Biochemist: The target is glyoxal reductase from Bacillota, possibly a single domain of it: MFLIHWPMGPDKDTDWLKMQTETWQLMEELYEAGRIRAIGLSNFLPHHIEPLLKNIRIKPMLDQLELHVGYMQEYALDYLRSKEIAIQAWSPLGRARVLKDERVAAIAQKHGKTPAQILLRFLLDRDIAVIPKASSIERMKQNLDVFDFHLSPEEISYLSCIPETGWSGEHPDMM

The starting design is a 63-residue minibinder: SSPYLTTMELEDENGNLLLAVEVNTNKEAFIYVYSDEITEEDIEELDEALEENGFELVEIVFQ

Predicted complex (target, then binder):
Amino acid sequence: MFLIHWPMGPDKDTDWLKMQTETWQLMEELYEAGRIRAIGLSNFLPHHIEPLLKNIRIKPMLDQLELHVGYMQEYALDYLRSKEIAIQAWSPLGRARVLKDERVAAIAQKHGKTPAQILLRFLLDRDIAVIPKASSIERMKQNLDVFDFHLSPEEISYLSCIPETGWSGEHPDMM
Amino acid sequence: SSPYLTTMELEDENGNLLLAVEVNTNKEAFIYVYSDEITEEDIEELDEALEENGFELVEIVFQ
């Protein structure tokens, strides 16, 4: 899979759009030649994607965004779903602030899981792929152990409504 | 639904990528090995965990 990493933000809007359109067109050629299996975007918001779509042949298959409990970017999610673009979450645990929330801990205890596993399952249950990082095989196994249960609609609603917290401070228009 | 579920990354203390595991909605798993520090036993542990979670290990790629 090959992704455009960042759009470059509006203070370079004319140059960034032309540059990224040309980059995307090269990626289209590589994809059509069978040299890469999938092509997508990272850190593109709706106002970056709309102008890009006007000059390309292949719709992005995926967009990778910062998404976690406390930073769900609901407008961008709704947009991506309306375009049938797959969604992948980077930094899926955020800044770990929600790991200490007593209500998250109660959900974790109910399911026999860790708070981190609840936060990952929440994204998966919202049809969002995840990219968790680990420093050990044991942590990787814990991050994988999220496919044997589901959250209830009530639990999903609760987690979706947790106030904003843990934003990375990285915004595609400020880069 | 998304064709992708997760891409798990293992990093050392310096942020160097050692290994990645990709799983998809077809219950297929792929292991990408980037470091000689990854042992056959590490891969066997991951394969076991993948099977317990309903994934079939389809390919191991050494970079």

Where do they meet?

Structural biologist: All structures and outcomes here are computed, and none is measured. The binder's first strand pairs, backbone to backbone, with a target loop at Val130, Pro132 and Ala134. Its first two strands and its helix also cover the target's Ile137, Met140, Leu144 and Phe147.

Biochemist: Take Phe55Tyr. This binder loop residue rests against the target's Leu144 and Phe147.

Structural biologist: It is predicted to weaken binding. Tyr55 keeps Phe147 but loses Leu144, and the binder's Val23 loses Phe147. The added hydroxyl probably suits this nonpolar patch poorly.

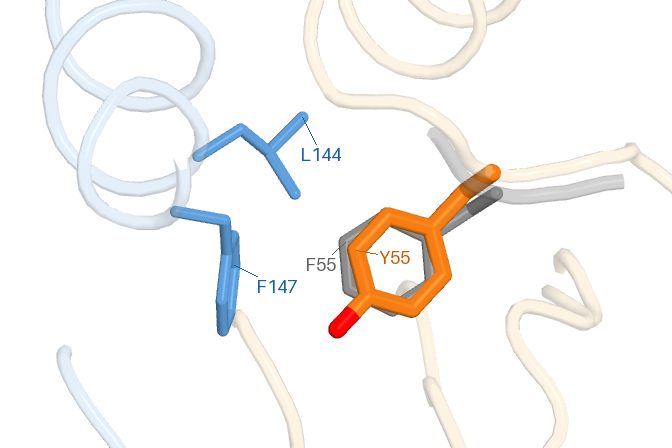
Phe55Tyr near the target's Leu144 and Phe147, with the old side chain gray, the new one orange and target residues blue. Each close-up shows one of several predicted models, with close polar atoms joined by dashes; only those that persist from model to model count as bonds in the text.

Biochemist: What about Leu5Ala + Glu9Tyr + Glu11Asp? All lie on the pairing strand, where Leu5 touches the target's Phe147, Glu9 touches Ile131 and Lys133, and Glu11 forms a salt bridge with Lys133.

Structural biologist: Predicted affinity is essentially unchanged. Ala5 loses Phe147 and switches its backbone hydrogen bond from Val130 to Gln88. Tyr9 keeps the old contacts, while the shorter Asp11 loses the salt bridge. These changes may be minor, or may cancel.

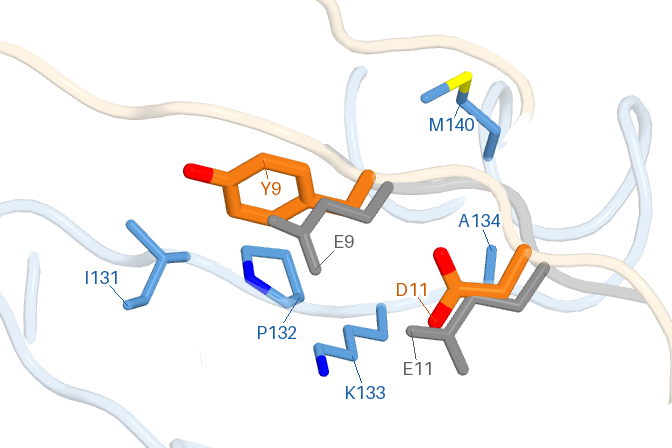
Glu9Tyr and Glu11Asp beside the target's Ile131, Pro132, Lys133 and Ala134.

Biochemist: And Leu19Met, where the binder's second strand meets the target's Met140?

Structural biologist: No real change in binding is predicted. Met19 still touches Met140, although the binder's Leu46 loses Ile137. Either nonpolar side chain seems adequate, and we stay with the starting design.

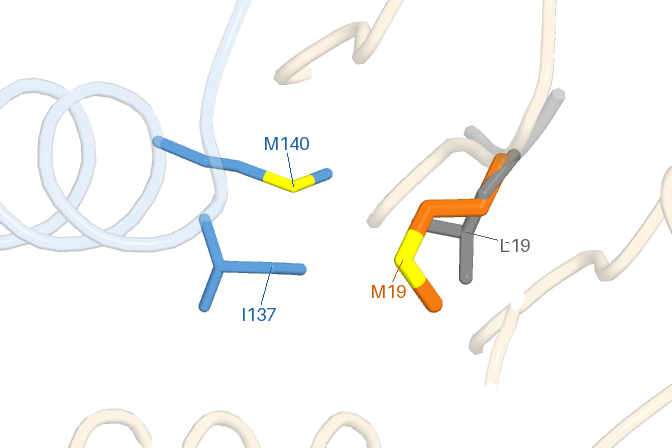
Leu19Met with the target's Ile137 and Met140.

Biochemist: How does Glu9Leu + Val23Ile + Asn53Gln fare? Glu9 lies against the target's Ile131 and Lys133, Val23 against Phe147, and Asn53, on the helix, against Leu144.

Structural biologist: Predicted affinity rises, making this the best design so far. Leu9 and Ile23 keep the same partners. Gln53 still touches Leu144, but also reaches Asp145 and Phe147, hydrogen bonding to Asp145 and to the backbone of Val146 and Phe147. Its longer reach could help, as could the extra nonpolar surface at 9 and 23, but the credit can't be divided.

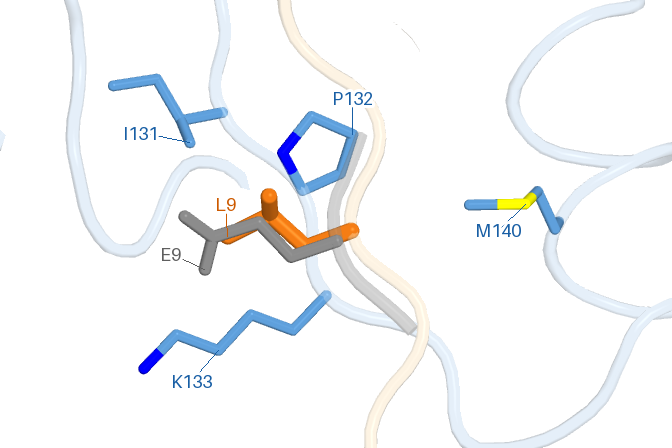
Glu9Leu beside the target's Ile131, Pro132 and Lys133.

Biochemist: Starting from that design, what does Thr6Ala do? The threonine touches the target's Val130 and hydrogen bonds to its backbone.

Structural biologist: It is expected to enhance affinity, so it joins the best design so far. Ala6 only grazes Ala129 and Val130. However, the backbone of the binder's Leu5, which had shifted to the target's Gln88, pairs with Val130 again. The binder's Gln53 loses its bond to Val146. I infer that a smaller side chain lets the strand settle against the loop.

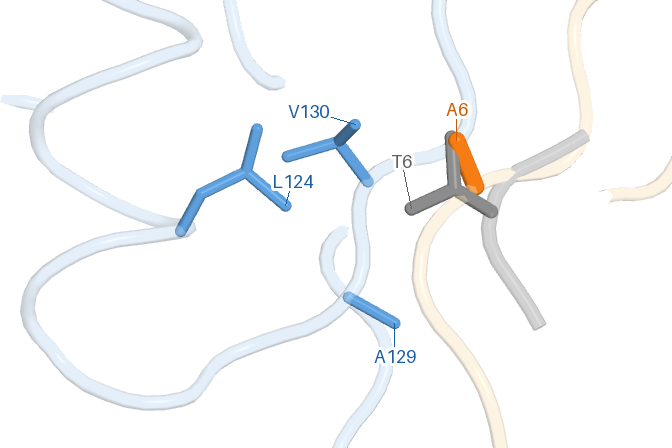
Thr6Ala near the target's Leu124, Ala129 and Val130.

Biochemist: And Ala6Trp, replacing that lightly touching alanine?

Structural biologist: Predicted affinity falls sharply. Trp6 contacts the target's Val130, Asn143, Leu144, Val146 and Phe147, but the binder's Leu5 loses its backbone bond to Val130 and its Met8 loses Asn143. The large ring probably wedges the strand away, costing more than the added packing returns.

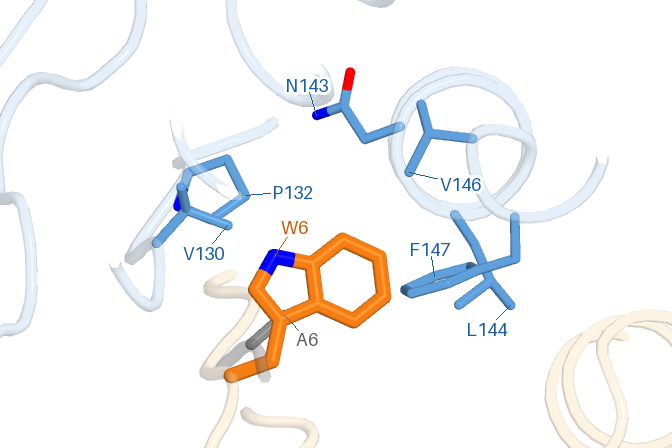
Ala6Trp among the target's Val130, Pro132, Asn143, Leu144, Val146 and Phe147.

Biochemist: What of Thr7Ile? Thr7 holds the target's Val130 through backbone hydrogen bonding.

Structural biologist: Predicted affinity holds steady. Ile7 keeps that pairing and adds contact with Ile131, while the binder's Tyr4 loses the target's Leu62 and Ala86. The backbone may be what matters here.

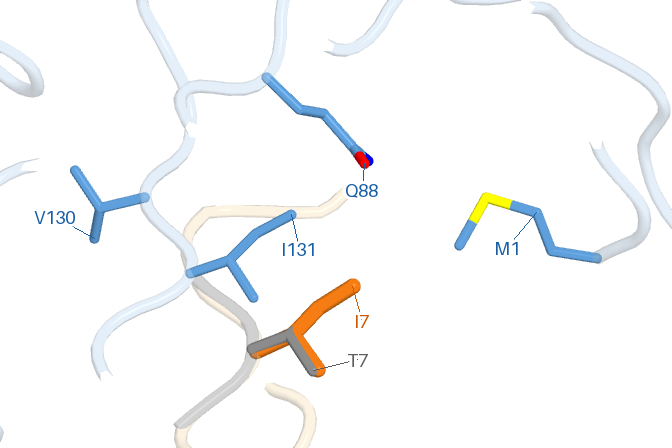
Thr7Ile with the target's Met1, Gln88, Val130 and Ile131.

Biochemist: Suppose it comes as Pro3Arg + Thr7Ile + Glu59Arg. Neither Pro3, in a loop, nor Glu59, on the fourth strand, has a lasting target contact.

Structural biologist: Predicted binding is about the same. Arg3 forms a salt bridge with the target's Asp127, Ile7 behaves as before, and Arg59 finds no steady partner. A bridge near the binder's end may be too exposed to water to add much.

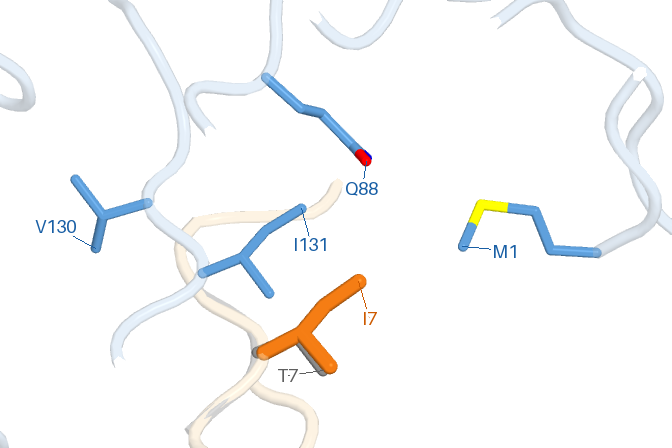
Thr7Ile in the combined variant, near the target's Met1, Gln88, Val130 and Ile131.

Biochemist: Then Gln53Leu? The glutamine touches the target's Leu144 and Asp145, and hydrogen bonds to Asp145 and the Phe147 backbone.

Structural biologist: The expected affinity hardly moves. Leu53 keeps the packing without the hydrogen bonds. Those bonds therefore look dispensable, or nonpolar contact makes up for them. Gln53 stays.

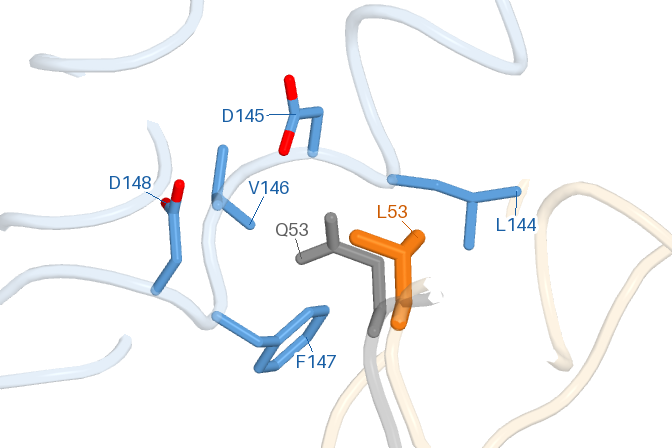
Gln53Leu beside the target's Leu144, Asp145, Val146, Phe147 and Asp148.

Biochemist: Consider Leu5Met + Ala6Val + Ala49Ser. Leu5 pairs with the target's Val130, Ala6 brushes Ala129 and Val130, and Ala49, on the helix, brushes Lys141 and Leu144.

Structural biologist: This variant is predicted to weaken binding greatly. Met5 and Val6 both reach Phe147, Val6 also presses on Val130, and Ser49 remains marginal. The binder's Ile23 loses Phe147, and its Gln53 no longer packs against Asp145. Crowding at 6 would fit the threonine and tryptophan results, but any of these mutations could contribute.

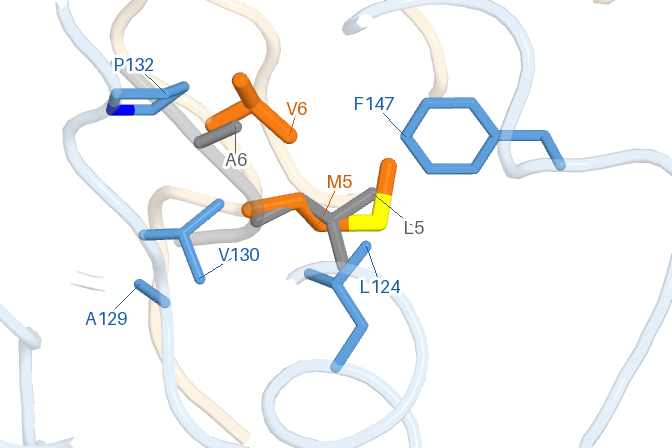
Leu5Met and Ala6Val near the target's Leu124, Ala129, Val130, Pro132 and Phe147.

Biochemist: What happens with Leu5Phe alone? Leu5's steady contact is its backbone bond to the target's Val130.

Structural biologist: Predicted affinity is lower. Phe5 keeps the bond and reaches Phe147, but the binder's Tyr4 loses the target's Met1, Leu62 and Ala86. The ring may displace this end of the strand.

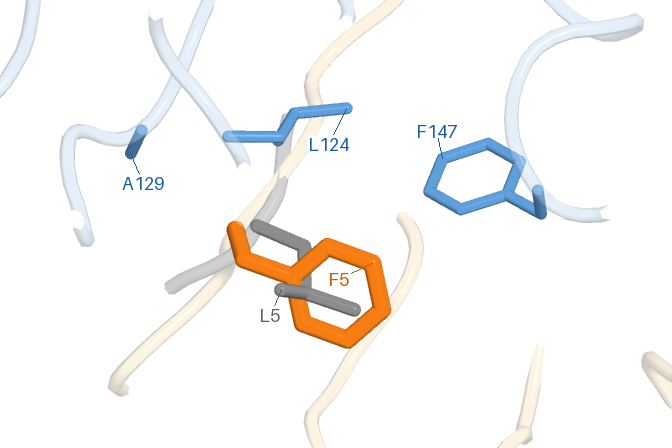
Leu5Phe with the target's Leu124, Ala129 and Phe147.

Biochemist: And Thr7Gln, at the neighboring backbone link to the target's Val130?

Structural biologist: It leaves predicted affinity much as it was. Like isoleucine, glutamine preserves the pairing and touches Ile131, so this position appears to accept polar and nonpolar side chains alike.

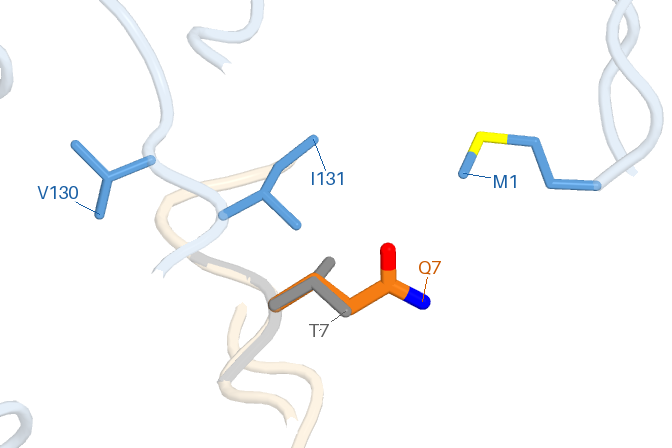
Thr7Gln near the target's Met1, Val130 and Ile131.

Biochemist: How about Leu9Val + Glu45Tyr + Phe55Leu? Leu9 touches the target's Ile131 and Lys133, Glu45 on the helix forms a salt bridge with Lys141, and Phe55 touches Phe147.

Structural biologist: There is no clear shift in predicted binding. Val9 loses Ile131, Tyr45 lies against Ile137 and Lys141, and Leu55 keeps Phe147. The binder's Glu52 takes over the bridge to Lys141, which may compensate for losing Glu45.

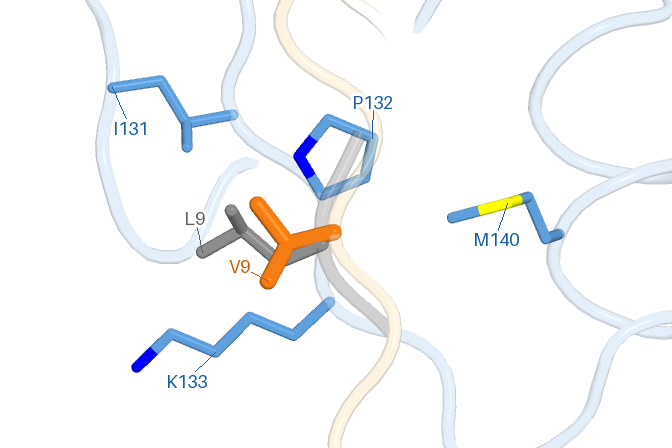
Leu9Val beside the target's Ile131, Pro132 and Lys133.

Biochemist: What does Phe30Arg do? That third-strand residue has no stable contact with the target.

Structural biologist: Predicted affinity stays level. Arg30 comes near the target's Arg37, but the like charges apparently cost little, perhaps because water screens them.

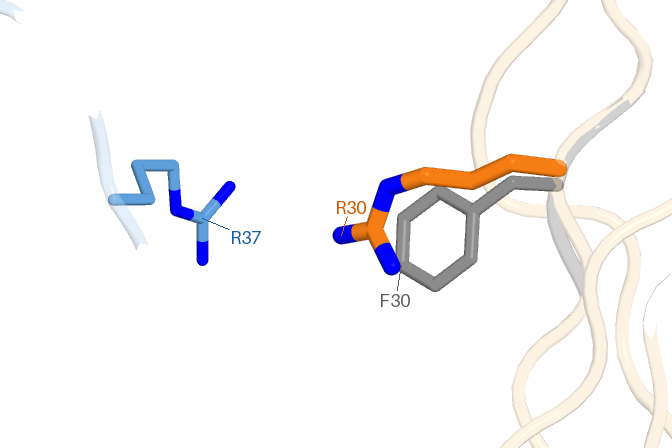
Phe30Arg near the target's Arg37.

Biochemist: Take Thr7Phe + Met8Asn + Ile23Met. Thr7 pairs with the target's Val130, Met8 nestles among Pro132, Met140, Asn143 and Leu144, and Ile23 touches Phe147.

Structural biologist: The variant is predicted to bind about equally well. Phe7 adds the target's Met1 and Ile131, Asn8 loses Asn143, and Met23 adds Leu144. New packing may offset a polar residue at 8, so I wouldn't assume Met8Asn is harmless alone.

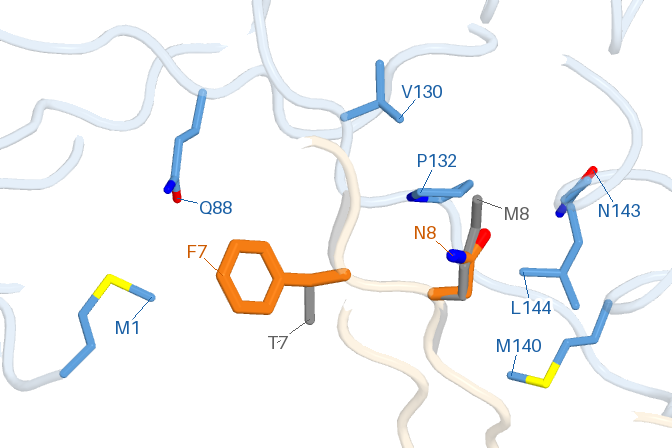
Met8Asn and Thr7Phe with the target's Met1, Val130, Pro132, Met140, Asn143 and Leu144.

Biochemist: And Glu11Asn? Glu11 has the salt bridge to the target's Lys133 and backbone pairing with Ala134.

Structural biologist: Little difference in affinity is expected. Asn11 keeps the pairing and loses Lys133. As with aspartate earlier, the bridge seems expendable.

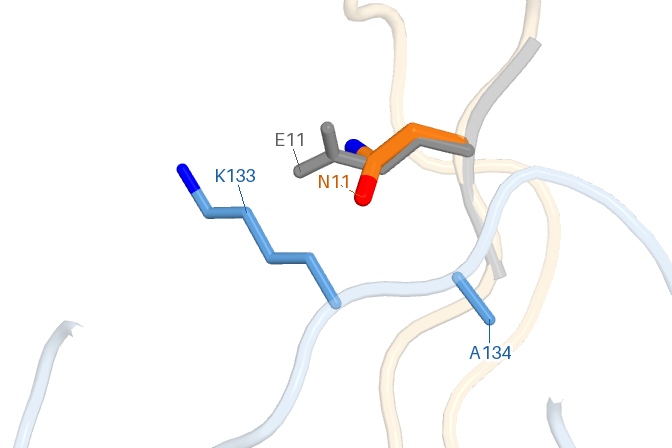
Glu11Asn beside the target's Lys133 and Ala134.

Biochemist: What about Leu5Trp, again where the backbone meets the target's Val130?

Structural biologist: It is expected to reduce affinity. Trp5 keeps that bond and reaches Phe147, while the binder's Tyr4 loses Leu62 and Ala86. Thr7Ile loses those same contacts without a predicted penalty, so they don't explain the result. As with phenylalanine, I suspect the ring's bulk.

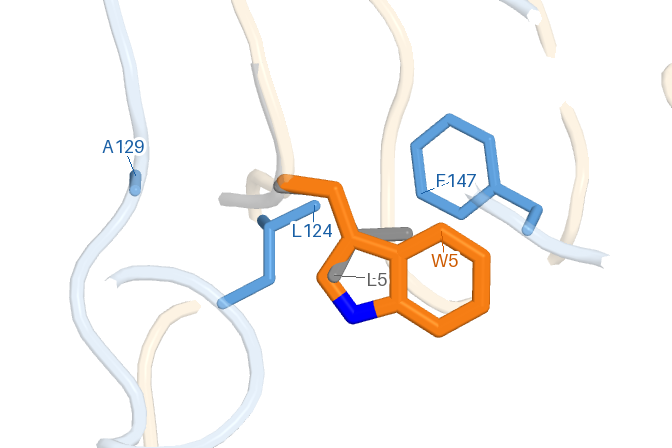
Leu5Trp near the target's Leu124, Ala129 and Phe147.

Biochemist: And Glu45Gly + Leu46Gln + Ala49Ser, all on the helix? Glu45 bridges to the target's Lys141, Leu46 covers Ile137 and Met140, and Ala49 skims Lys141 and Leu144.

Structural biologist: Predicted affinity is far lower. Gly45 has no steady contact, Gln46 leaves its patch for Leu144, and Ser49 meets Asp148, suggesting that the helix has shifted. Glycine tends to destabilize helices, and glutamine is a poor partner for nonpolar surfaces, though no mutation can be blamed individually.

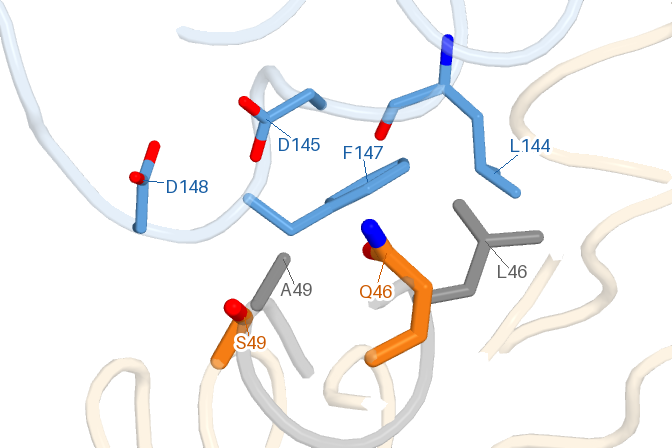
Leu46Gln and Ala49Ser near the target's Leu144, Asp145, Phe147 and Asp148, with the old binder overlaid on the new pose.

Biochemist: Which design comes out best overall?

Structural biologist: The one carrying Thr6Ala + Glu9Leu + Val23Ile + Asn53Gln. Its predicted affinity is higher than the starting design's, and its interface is modelled with confidence.

Its sequence is: SSPYLATMLLEDENGNLLLAVEINTNKEAFIYVYSDEITEEDIEELDEALEEQGFELVEIVFQ

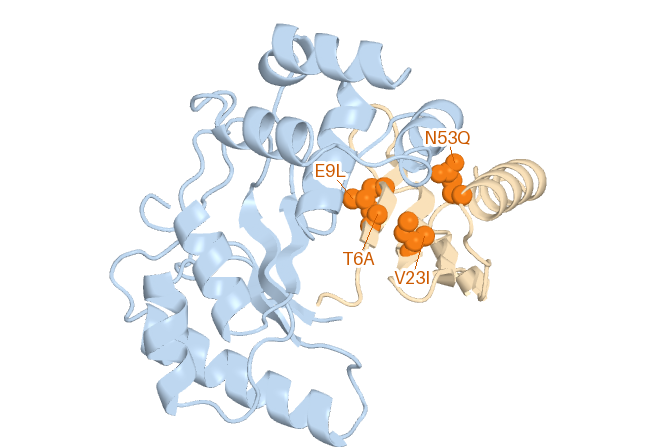
The final complex, with the target pale blue, the binder pale orange and side chains that differ from the start as orange spheres.

Biochemist: So what does this target want from a binder?

Structural biologist: The predictions favor a strand whose backbone at 5, 7, 9 and 11 pairs with the target's Val130, Pro132 and Ala134. They favor a small residue at 6, with alanine the best of those tried, and leucine over an aromatic ring at 5. Positions 7 and 11 are more permissive.

Nonpolar side chains at binder positions 8, 10, 19, 21, 23, 46, 50 and 55 cover the target's Ile137, Met140, Leu144 and Phe147, although 10, 21 and 50 are never varied. Leucine suits 9, and either glutamine or leucine serves at 53. Adding a salt bridge at 3 or removing the one at 11 makes little predicted difference.

The predictions argue against bulk at 5 and 6, tyrosine at 55, and the combination of glycine and polar residues on the helix's contact face. Here, room for the strand to pair appears to matter more than extra side-chain contacts.